Q: The target is a NIF system FeS cluster assembly NifU N-terminal domain-containing protein from unclassified Bacteroides.

Target sequence: MVTIRKILKDCGYSDKAIAYYINRVNVGVIDKPTIQHAITGPCGDTIEYYFIIESNVIREVKFLAIGCPGIYSSGSALTTMILGKTPEQAIRLHVEDIVDFLEGVPEMKMECVVLAKKGMDEALVNL

Starting minibinder: QKELKMSERNLRLFINYLIIRLDDEAKKILKELMKEIKKSPSKVLRKIIKMLEEINSGEDHAEFILDDDFLTIIFKDKDGENVEVSAPLQ

Predicted complex (target, then binder):
Amino acid sequence: MVTIRKILKDCGYSDKAIAYYINRVNVGVIDKPTIQHAITGPCGDTIEYYFIIESNVIREVKFLAIGCPGIYSSGSALTTMILGKTPEQAIRLHVEDIVDFLEGVPEMKMECVVLAKKGMDEALVNL
Amino acid sequence: QKELKMSERNLRLFINYLIIRLDDEAKKILKELMKEIKKSPSKVLRKIIKMLEEINSGEDHAEFILDDDFLTIIFKDKDGENVEVSAPLQ
Repeated sequence: MVTIRKILKDCGYSDKAIAYYINRVNVGVIDKPTIQHAITGPCGDTIEYYFIIESNVIREVKFLAIGCPGIYSSGSALTTMILGKTPEQAIRLHVEDIVDFLEGVPEMKMECVVLAKKGMDEALVNL
Repeated sequence: QKELKMSERNLRLFINYLIIRLDDEAKKILKELMKEIKKSPSKVLRKIIKMLEEINSGEDHAEFILDDDFLTIIFKDKDGENVEVSAPLQ
């Protein structure tokens, strides 16, 4: 039997990225969020963020997605990195910071990282 | 067992995801199914699953995983590559 972990390792995902995807880190919804925002990319992936922002601090953040493990691992990484930060601090993150946090992503999945970052920026700019 | 229900919005997004990755024959089927979503989202979802099973015949059949509130599908795309997609059931 071919496991999801083996398939993803063969695609070039790091062990950290796979763990974030499998464990569904920060995947979910928030009832009555301060901000709810979705973005769909040219690859067809969709990511939707839910924020609670209070006193200019990201108190809670969760996301849903329709897409591949790349968009899920990127969303999990980004939401982990920004919890407790200000929106301005979150916007200043770069795509490279997400890739470094995940310890690398497949080159063909860089679009997922870009989409996750863009969706977060769009959400937070609309404050 | 959890019912296979997906919101109309998410089902449209899911179909668009598949259209990008499947061949022209599958795209035609998916575009027609898009028109049926309002009538019966669950019937459309079941037809999509059946189509994916037919595309991935033999030993490399499509795999369907239901965990908590997500449907995960592993299938072969138009280029023969394994694709995994997860979508919320809501």

A: Every structure and effect here is computed rather than measured, with each effect drawn from a comparison of predicted interfaces.

Q: How would you categorise the binder mutations F14I and A87V: affinity-enhancing, affinity-reducing or affinity-neutral?

A: Affinity-reducing, by prediction. In helix 1, F14 rests against target I66, which the smaller isoleucine only grazes. V87 in strand 3 keeps alanine's contact with that residue, while binder L13 loses target T46. Looser hydrophobic packing may be the cause, though the two mutations cannot be separated. The starting design remains the parent sequence.

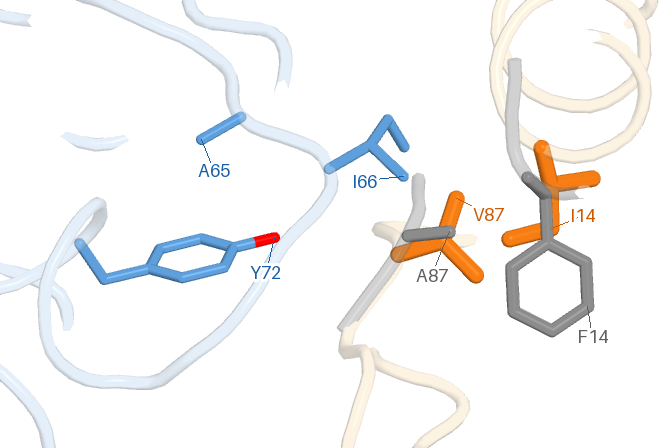
F14I and A87V beside target A65, I66 and Y72, with old side chains gray, new ones orange and target residues blue. Throughout, dashed lines are the polar contacts of just the one model drawn; the text follows the consensus of the predictions, so the two can differ.

Q: How should a design with L13I and I74A rank against the parent sequence?

A: About level in predicted binding, so neither is kept. Isoleucine covers target T46 and I66 as leucine does, and position 74 in strand 2 has no stable target contact either way. Binder D67 loses its salt bridge to target R24, and binder S86 its hydrogen bond to target Y21, at no evident net cost.

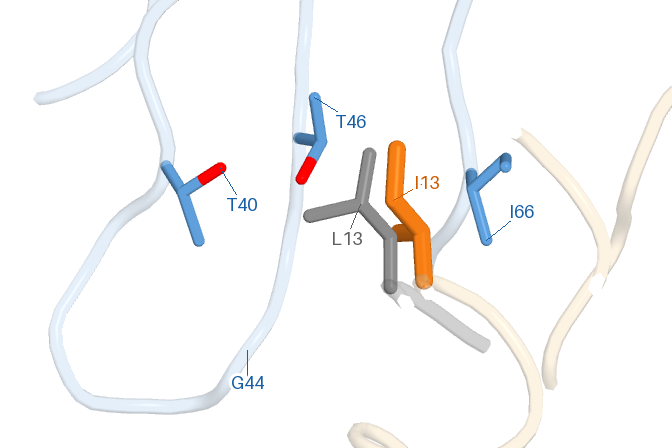
L13I with target T40, G44, T46 and I66.

Q: Would I20E with T72I bind the target more weakly than the parent sequence, or more strongly?

A: More weakly, the prediction suggests. Binder I20 skims target P42, C43 and G44, and glutamate skims only the first two. Binder position 72 stays marginal, brushing target Y21 and now R24. A charge may suit that uncharged target patch poorly, but these faint contacts explain little, especially as binder R21 gains a salt bridge to target D45.

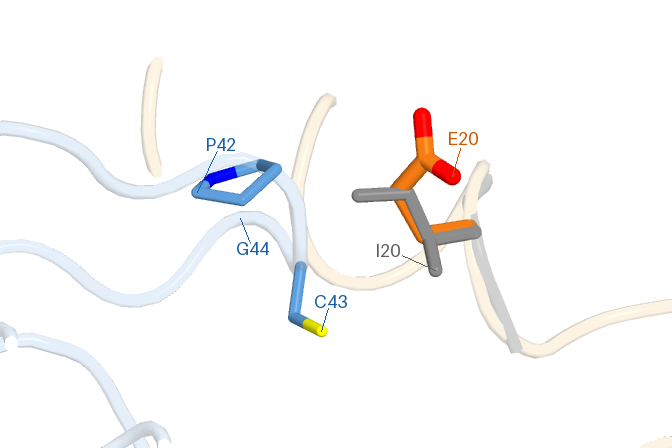
I20E with target P42, C43 and G44.

Q: Weaker or stronger: the binder with E84Y and P88N?

A: Weaker, as modelled. In strand 3, tyrosine gives up glutamate's hydrogen bond to target Y21, keeps target P69 and adds I7. Asparagine largely loses proline's packing against target L64 and I66, and binder A87 leaves I66 too. Binder F70 and T72 pick up target Y21, but that may not offset the loosened end of the strand.

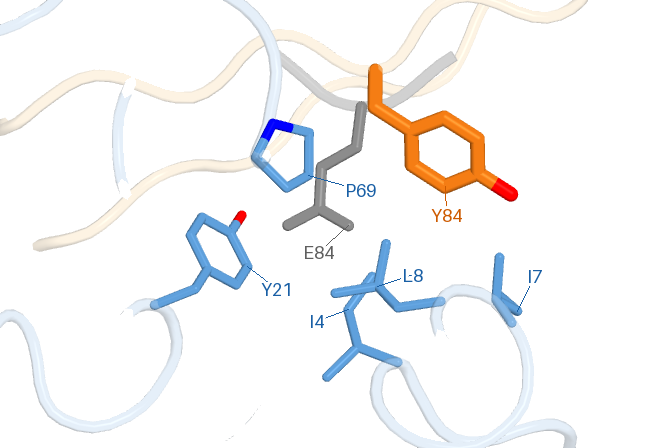
E84Y with target I4, I7, L8, Y21 and P69.

Q: Is it true that L13I with M34E would leave binding unaffected?

A: No, predicted binding rises, and this becomes the parent sequence. The contacts do not show why. I13 again covers target T46 and I66, position 34 in helix 2 has no lasting target contact, and binder D67 loses its salt bridge to target R24. Since L13I came out level alongside I74A, neither mutation can be credited alone.

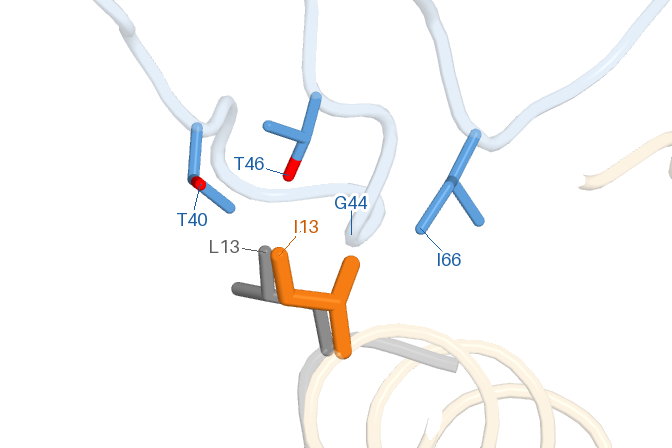
L13I beside target T40, G44, T46 and I66.

Q: Which category fits K27R with E84M: affinity-enhancing, affinity-reducing or affinity-neutral?

A: Affinity-enhancing in the prediction, and both carry forward into the new parent sequence. Binder E84 hydrogen-bonds to target Y21 and lies against Y21 and P69. Methionine gives up that bond but also reaches target I4, I7 and L8. A flexible, nonpolar chain plausibly suits this hydrophobic pocket, although K27R, in helix 2 and without stable target contact, could contribute. Binder S86 loses a hydrogen bond to target R24.

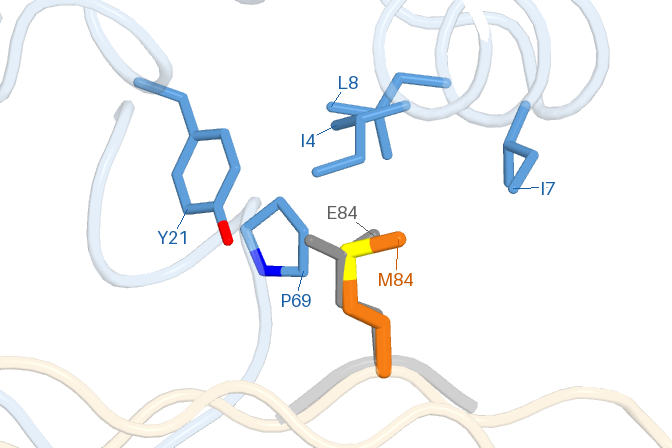
E84M with target I4, I7, L8, Y21 and P69.

Q: Where does a design with F70H and M84F rank against the parent sequence?

A: Below it in predicted binding. In strand 2, F70 lies across target R24, V27 and Y72; histidine loses V27 but adds a hydrogen bond to Y72. F84 touches the same pocket residues as methionine. The rigid ring may fit less comfortably, or histidine may be responsible, and the contacts do not settle which.

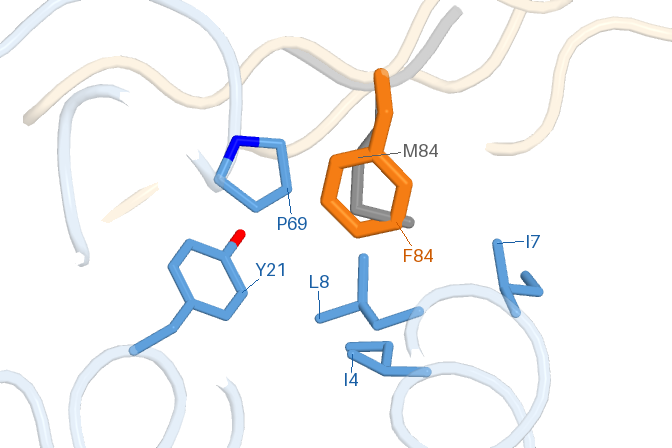
M84F among target I4, I7, L8, Y21 and P69.

Q: Would F14L with S42N bind more weakly or more strongly?

A: Probably neither, as the predictions are roughly equal and the parent sequence stays. Binder F14 now only brushes target I66, and leucine does likewise. Position 42 in helix 3 has no consistent target contact before or after, so little changes at the interface.

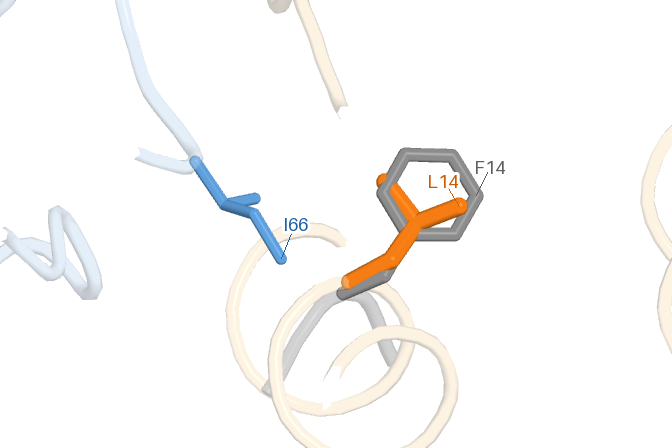
F14L next to target I66.

Q: Weaker or stronger with R9Y and V85D?

A: Much weaker, by prediction. In helix 1, R9 forms a salt bridge with target E48, which tyrosine replaces with packing and a neutral hydrogen bond. In strand 3, aspartate sits against target G67 as valine does, while binder Y17 loses G67. Removing a charge pair and putting an acid against a glycine, which offers no compensating charge, could both be costly.

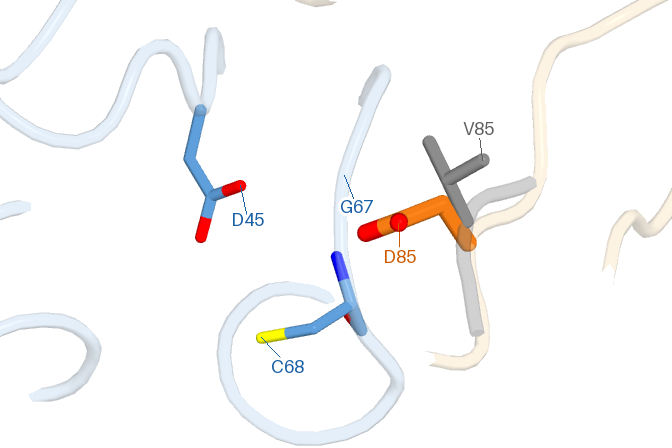
V85D with target D45, G67 and C68.

Q: Would R9Y with A87D leave binding unaffected?

A: No, predicted binding drops sharply. The complex cannot be placed reliably, so the new contacts are unknown. In the parent sequence, R9 pairs with target E48 and A87 touches target I66. Tyrosine removes the positive charge, and aspartate would presumably be a poor neighbour for isoleucine. Both R9Y designs fare badly, but each also adds an acid to strand 3.

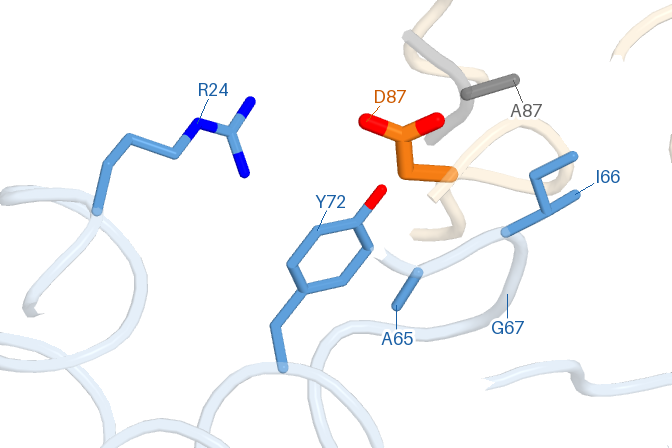
A87D, overlaid on the parent sequence's pose, with target R24, A65, I66, G67 and Y72.

Q: Are F70A and S86N together affinity-enhancing, affinity-reducing or affinity-neutral?

A: Strongly affinity-reducing, as computed. Alanine gives up the ring's coverage of target R24, V27 and Y72, leaving only a glancing touch on R24. In strand 3, N86 keeps serine's backbone hydrogen bonds with target G67 and Y72, but trades a hydrogen bond to target Y21 for another to Y72. The lost coverage and the altered bonding may both matter.

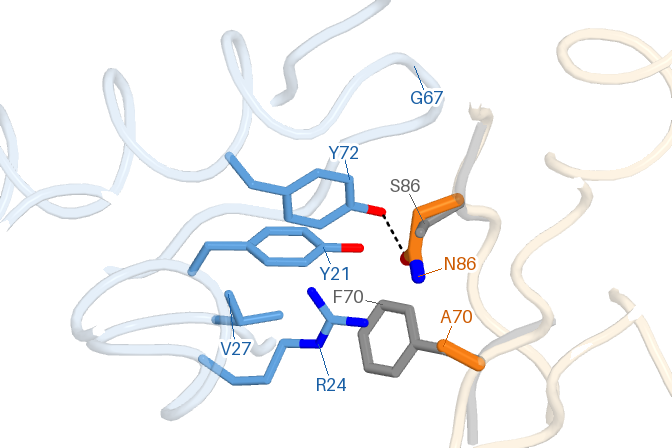
F70A and S86N with target Y21, R24, V27, G67 and Y72.

Q: How does R21K with F70M rank against the parent sequence?

A: Level with it in the prediction, so neither is adopted. In helix 1, lysine preserves arginine's hydrogen bond to the backbone of target C43. Methionine keeps target R24 and Y72 but loses V27, suggesting that the ring is dispensable. Binder F14 gains target I66 while binder Y17 loses target G67.

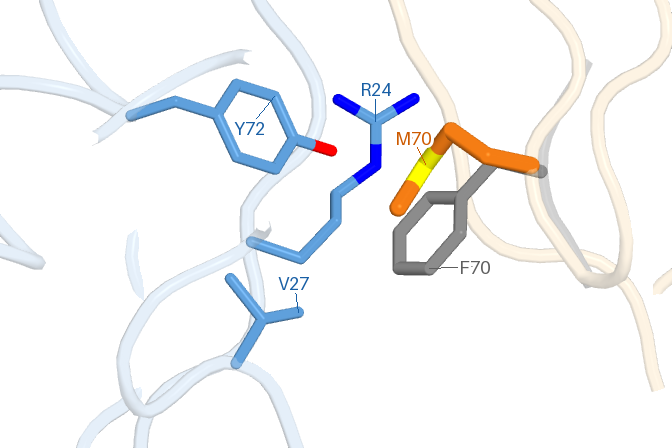
F70M with target R24, V27 and Y72.

Q: Would D67E with F70D bind more weakly or more strongly?

A: Probably neither; predicted binding is about equal, and the parent sequence stands. In strand 1, D67 only skims target M1 and R24, and glutamate has no regular contact. D70 replaces the ring's packing with a salt bridge to target R24, which also gains a hydrogen bond from binder S86. Polar pairing seems able to stand in for packing here.

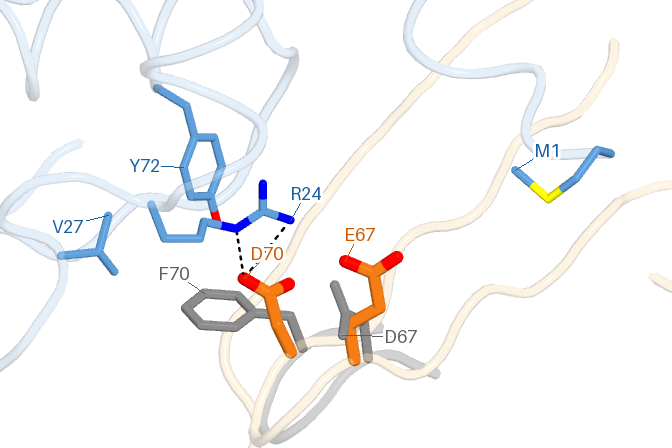
D67E and F70D with target M1, R24, V27 and Y72.

Q: Weaker or stronger: the design with R21Y and P88V?

A: Far weaker, as modelled. Y21 on the binder loses arginine's hydrogen bond to the target C43 backbone, and binder I20 loses C43 as well. Valine shifts from proline's partner, target I66, to L64 and Y72. Other contacts rearrange, including a new hydrogen bond from binder Y17 to target D45. Releasing the C43 loop is a plausible cause, but P88V may share the blame.

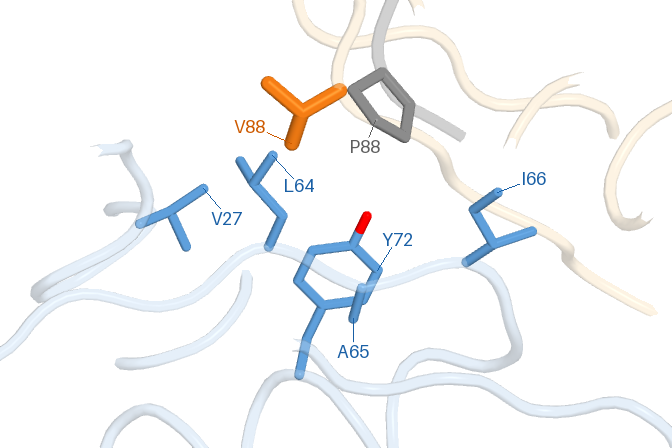
P88V with target V27, L64, A65, I66 and Y72.

Q: Is it true that I13V with M84E would leave binding unaffected?

A: No, predicted binding falls steeply. The smaller valine still touches target T46 and I66. Glutamate restores the hydrogen bond to target Y21 and keeps P69, but abandons I4, I7 and L8. Although binder S86 regains target R24, the result supports a preference for nonpolar side chains in this pocket, without isolating it from I13V.

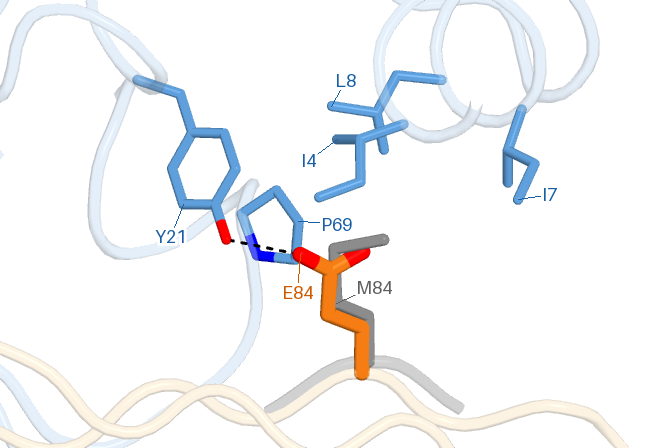
M84E with target I4, I7, L8, Y21 and P69.

Q: How would you categorise I65F with S86N?

A: Affinity-reducing, by prediction. In strand 1, I65 rests on target I4, a contact that phenylalanine loses. N86 retains serine's hydrogen bonds with target Y21, G67 and Y72 and also leans on Y21, while binder R21 adds packing against target C43. Losing I4 may matter, though both S86N designs rank lower, so asparagine is also suspect.

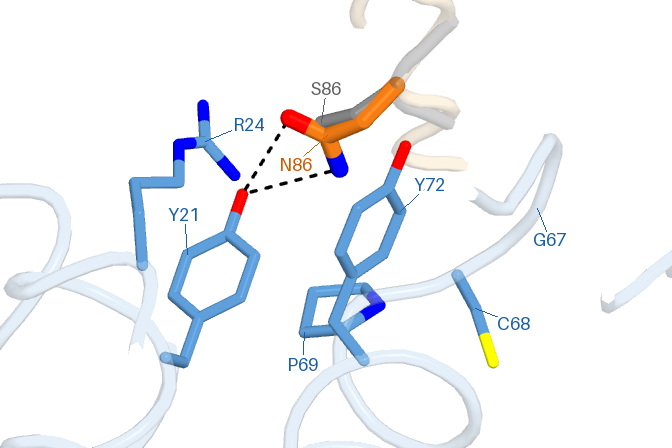
S86N with target Y21, R24, G67, C68, P69 and Y72.

Q: Where should T72V with M84I rank against the parent sequence?

A: About level in predicted binding, so neither is retained. Binder position 72 still only grazes target Y21 and R24, and now I4. I84 keeps just target I7 and P69 from methionine's pocket. Tyrosine touches the same pair in a design that ranks lower, so these contacts alone do not decide the outcome, but a shorter aliphatic chain appears tolerable.

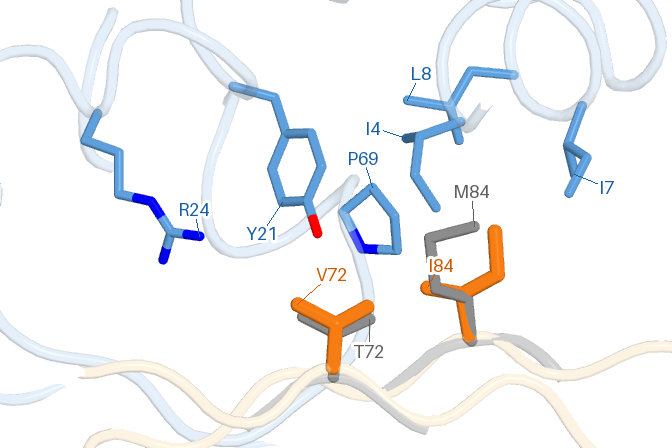
T72V and M84I with target I4, I7, L8, Y21, R24 and P69.

Q: Would Y17M with I20M bind more weakly or more strongly?

A: More weakly, the prediction indicates. In helix 1, Y17 spreads over target G44, D45 and G67, whereas methionine reaches only G44. M20 keeps isoleucine's contact with target C43. Glycines leave the backbone exposed, which probably suits a flat ring, and new contacts from binder F14 to target I66 and binder R21 to target D45 apparently do not compensate.

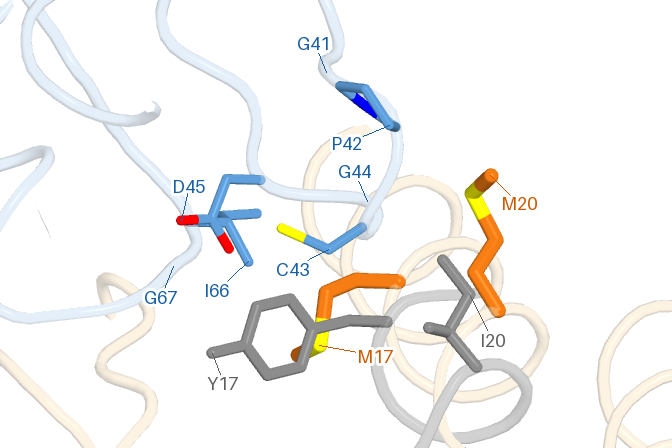
Y17M and I20M with target G41, P42, C43, G44, D45, I66 and G67.

Q: Which design is best overall?

A: The one carrying L13I, K27R, M34E and E84M, which has a confidently modelled interface and is predicted to bind better than the start.

Its sequence: QKELKMSERNLRIFINYLIIRLDDEARKILKELEKEIKKSPSKVLRKIIKMLEEINSGEDHAEFILDDDFLTIIFKDKDGENVMVSAPLQ

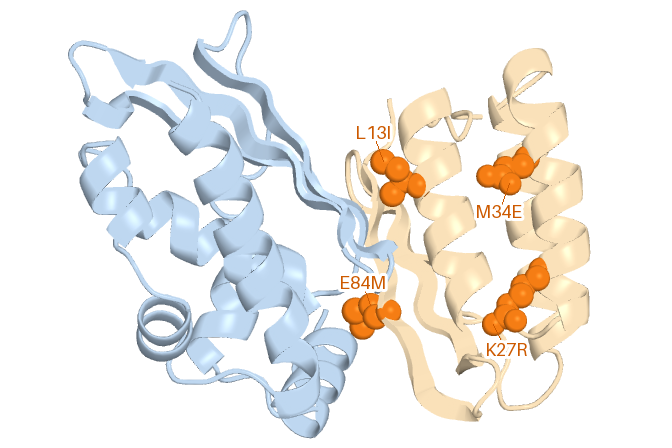
The whole final complex, with the target pale blue, the binder pale orange and side chains that differ from the start as orange spheres.

Q: What does this target want from a binder?

A: The predictions favor an interface carried mainly by binder helix 1 and strand 3, though paired mutations make each preference an inference. On the strand, they favor methionine, or perhaps isoleucine, at 84 for the pocket around target I7 and P69. Serine at 86 bonds with target Y21, G67 and Y72, while nonpolar V85, A87 and P88 cover target G67 and I66.

On the helix, they favor arginine at 9 for target E48, isoleucine or leucine at 13 for target T46 and I66, tyrosine at 17 over the target's glycines, and a nonpolar residue at 20 with arginine or lysine at 21 for target C43. Nearby, binder I65 meets target I4, and binder position 70 accepts phenylalanine, methionine or aspartate against target R24.

They disfavor designs with acids at binder positions 20, 84, 85 or 87, aromatic rings at 9, 21, 65 or 84, alanine or histidine at 70, asparagine at 86, or asparagine or valine in place of P88.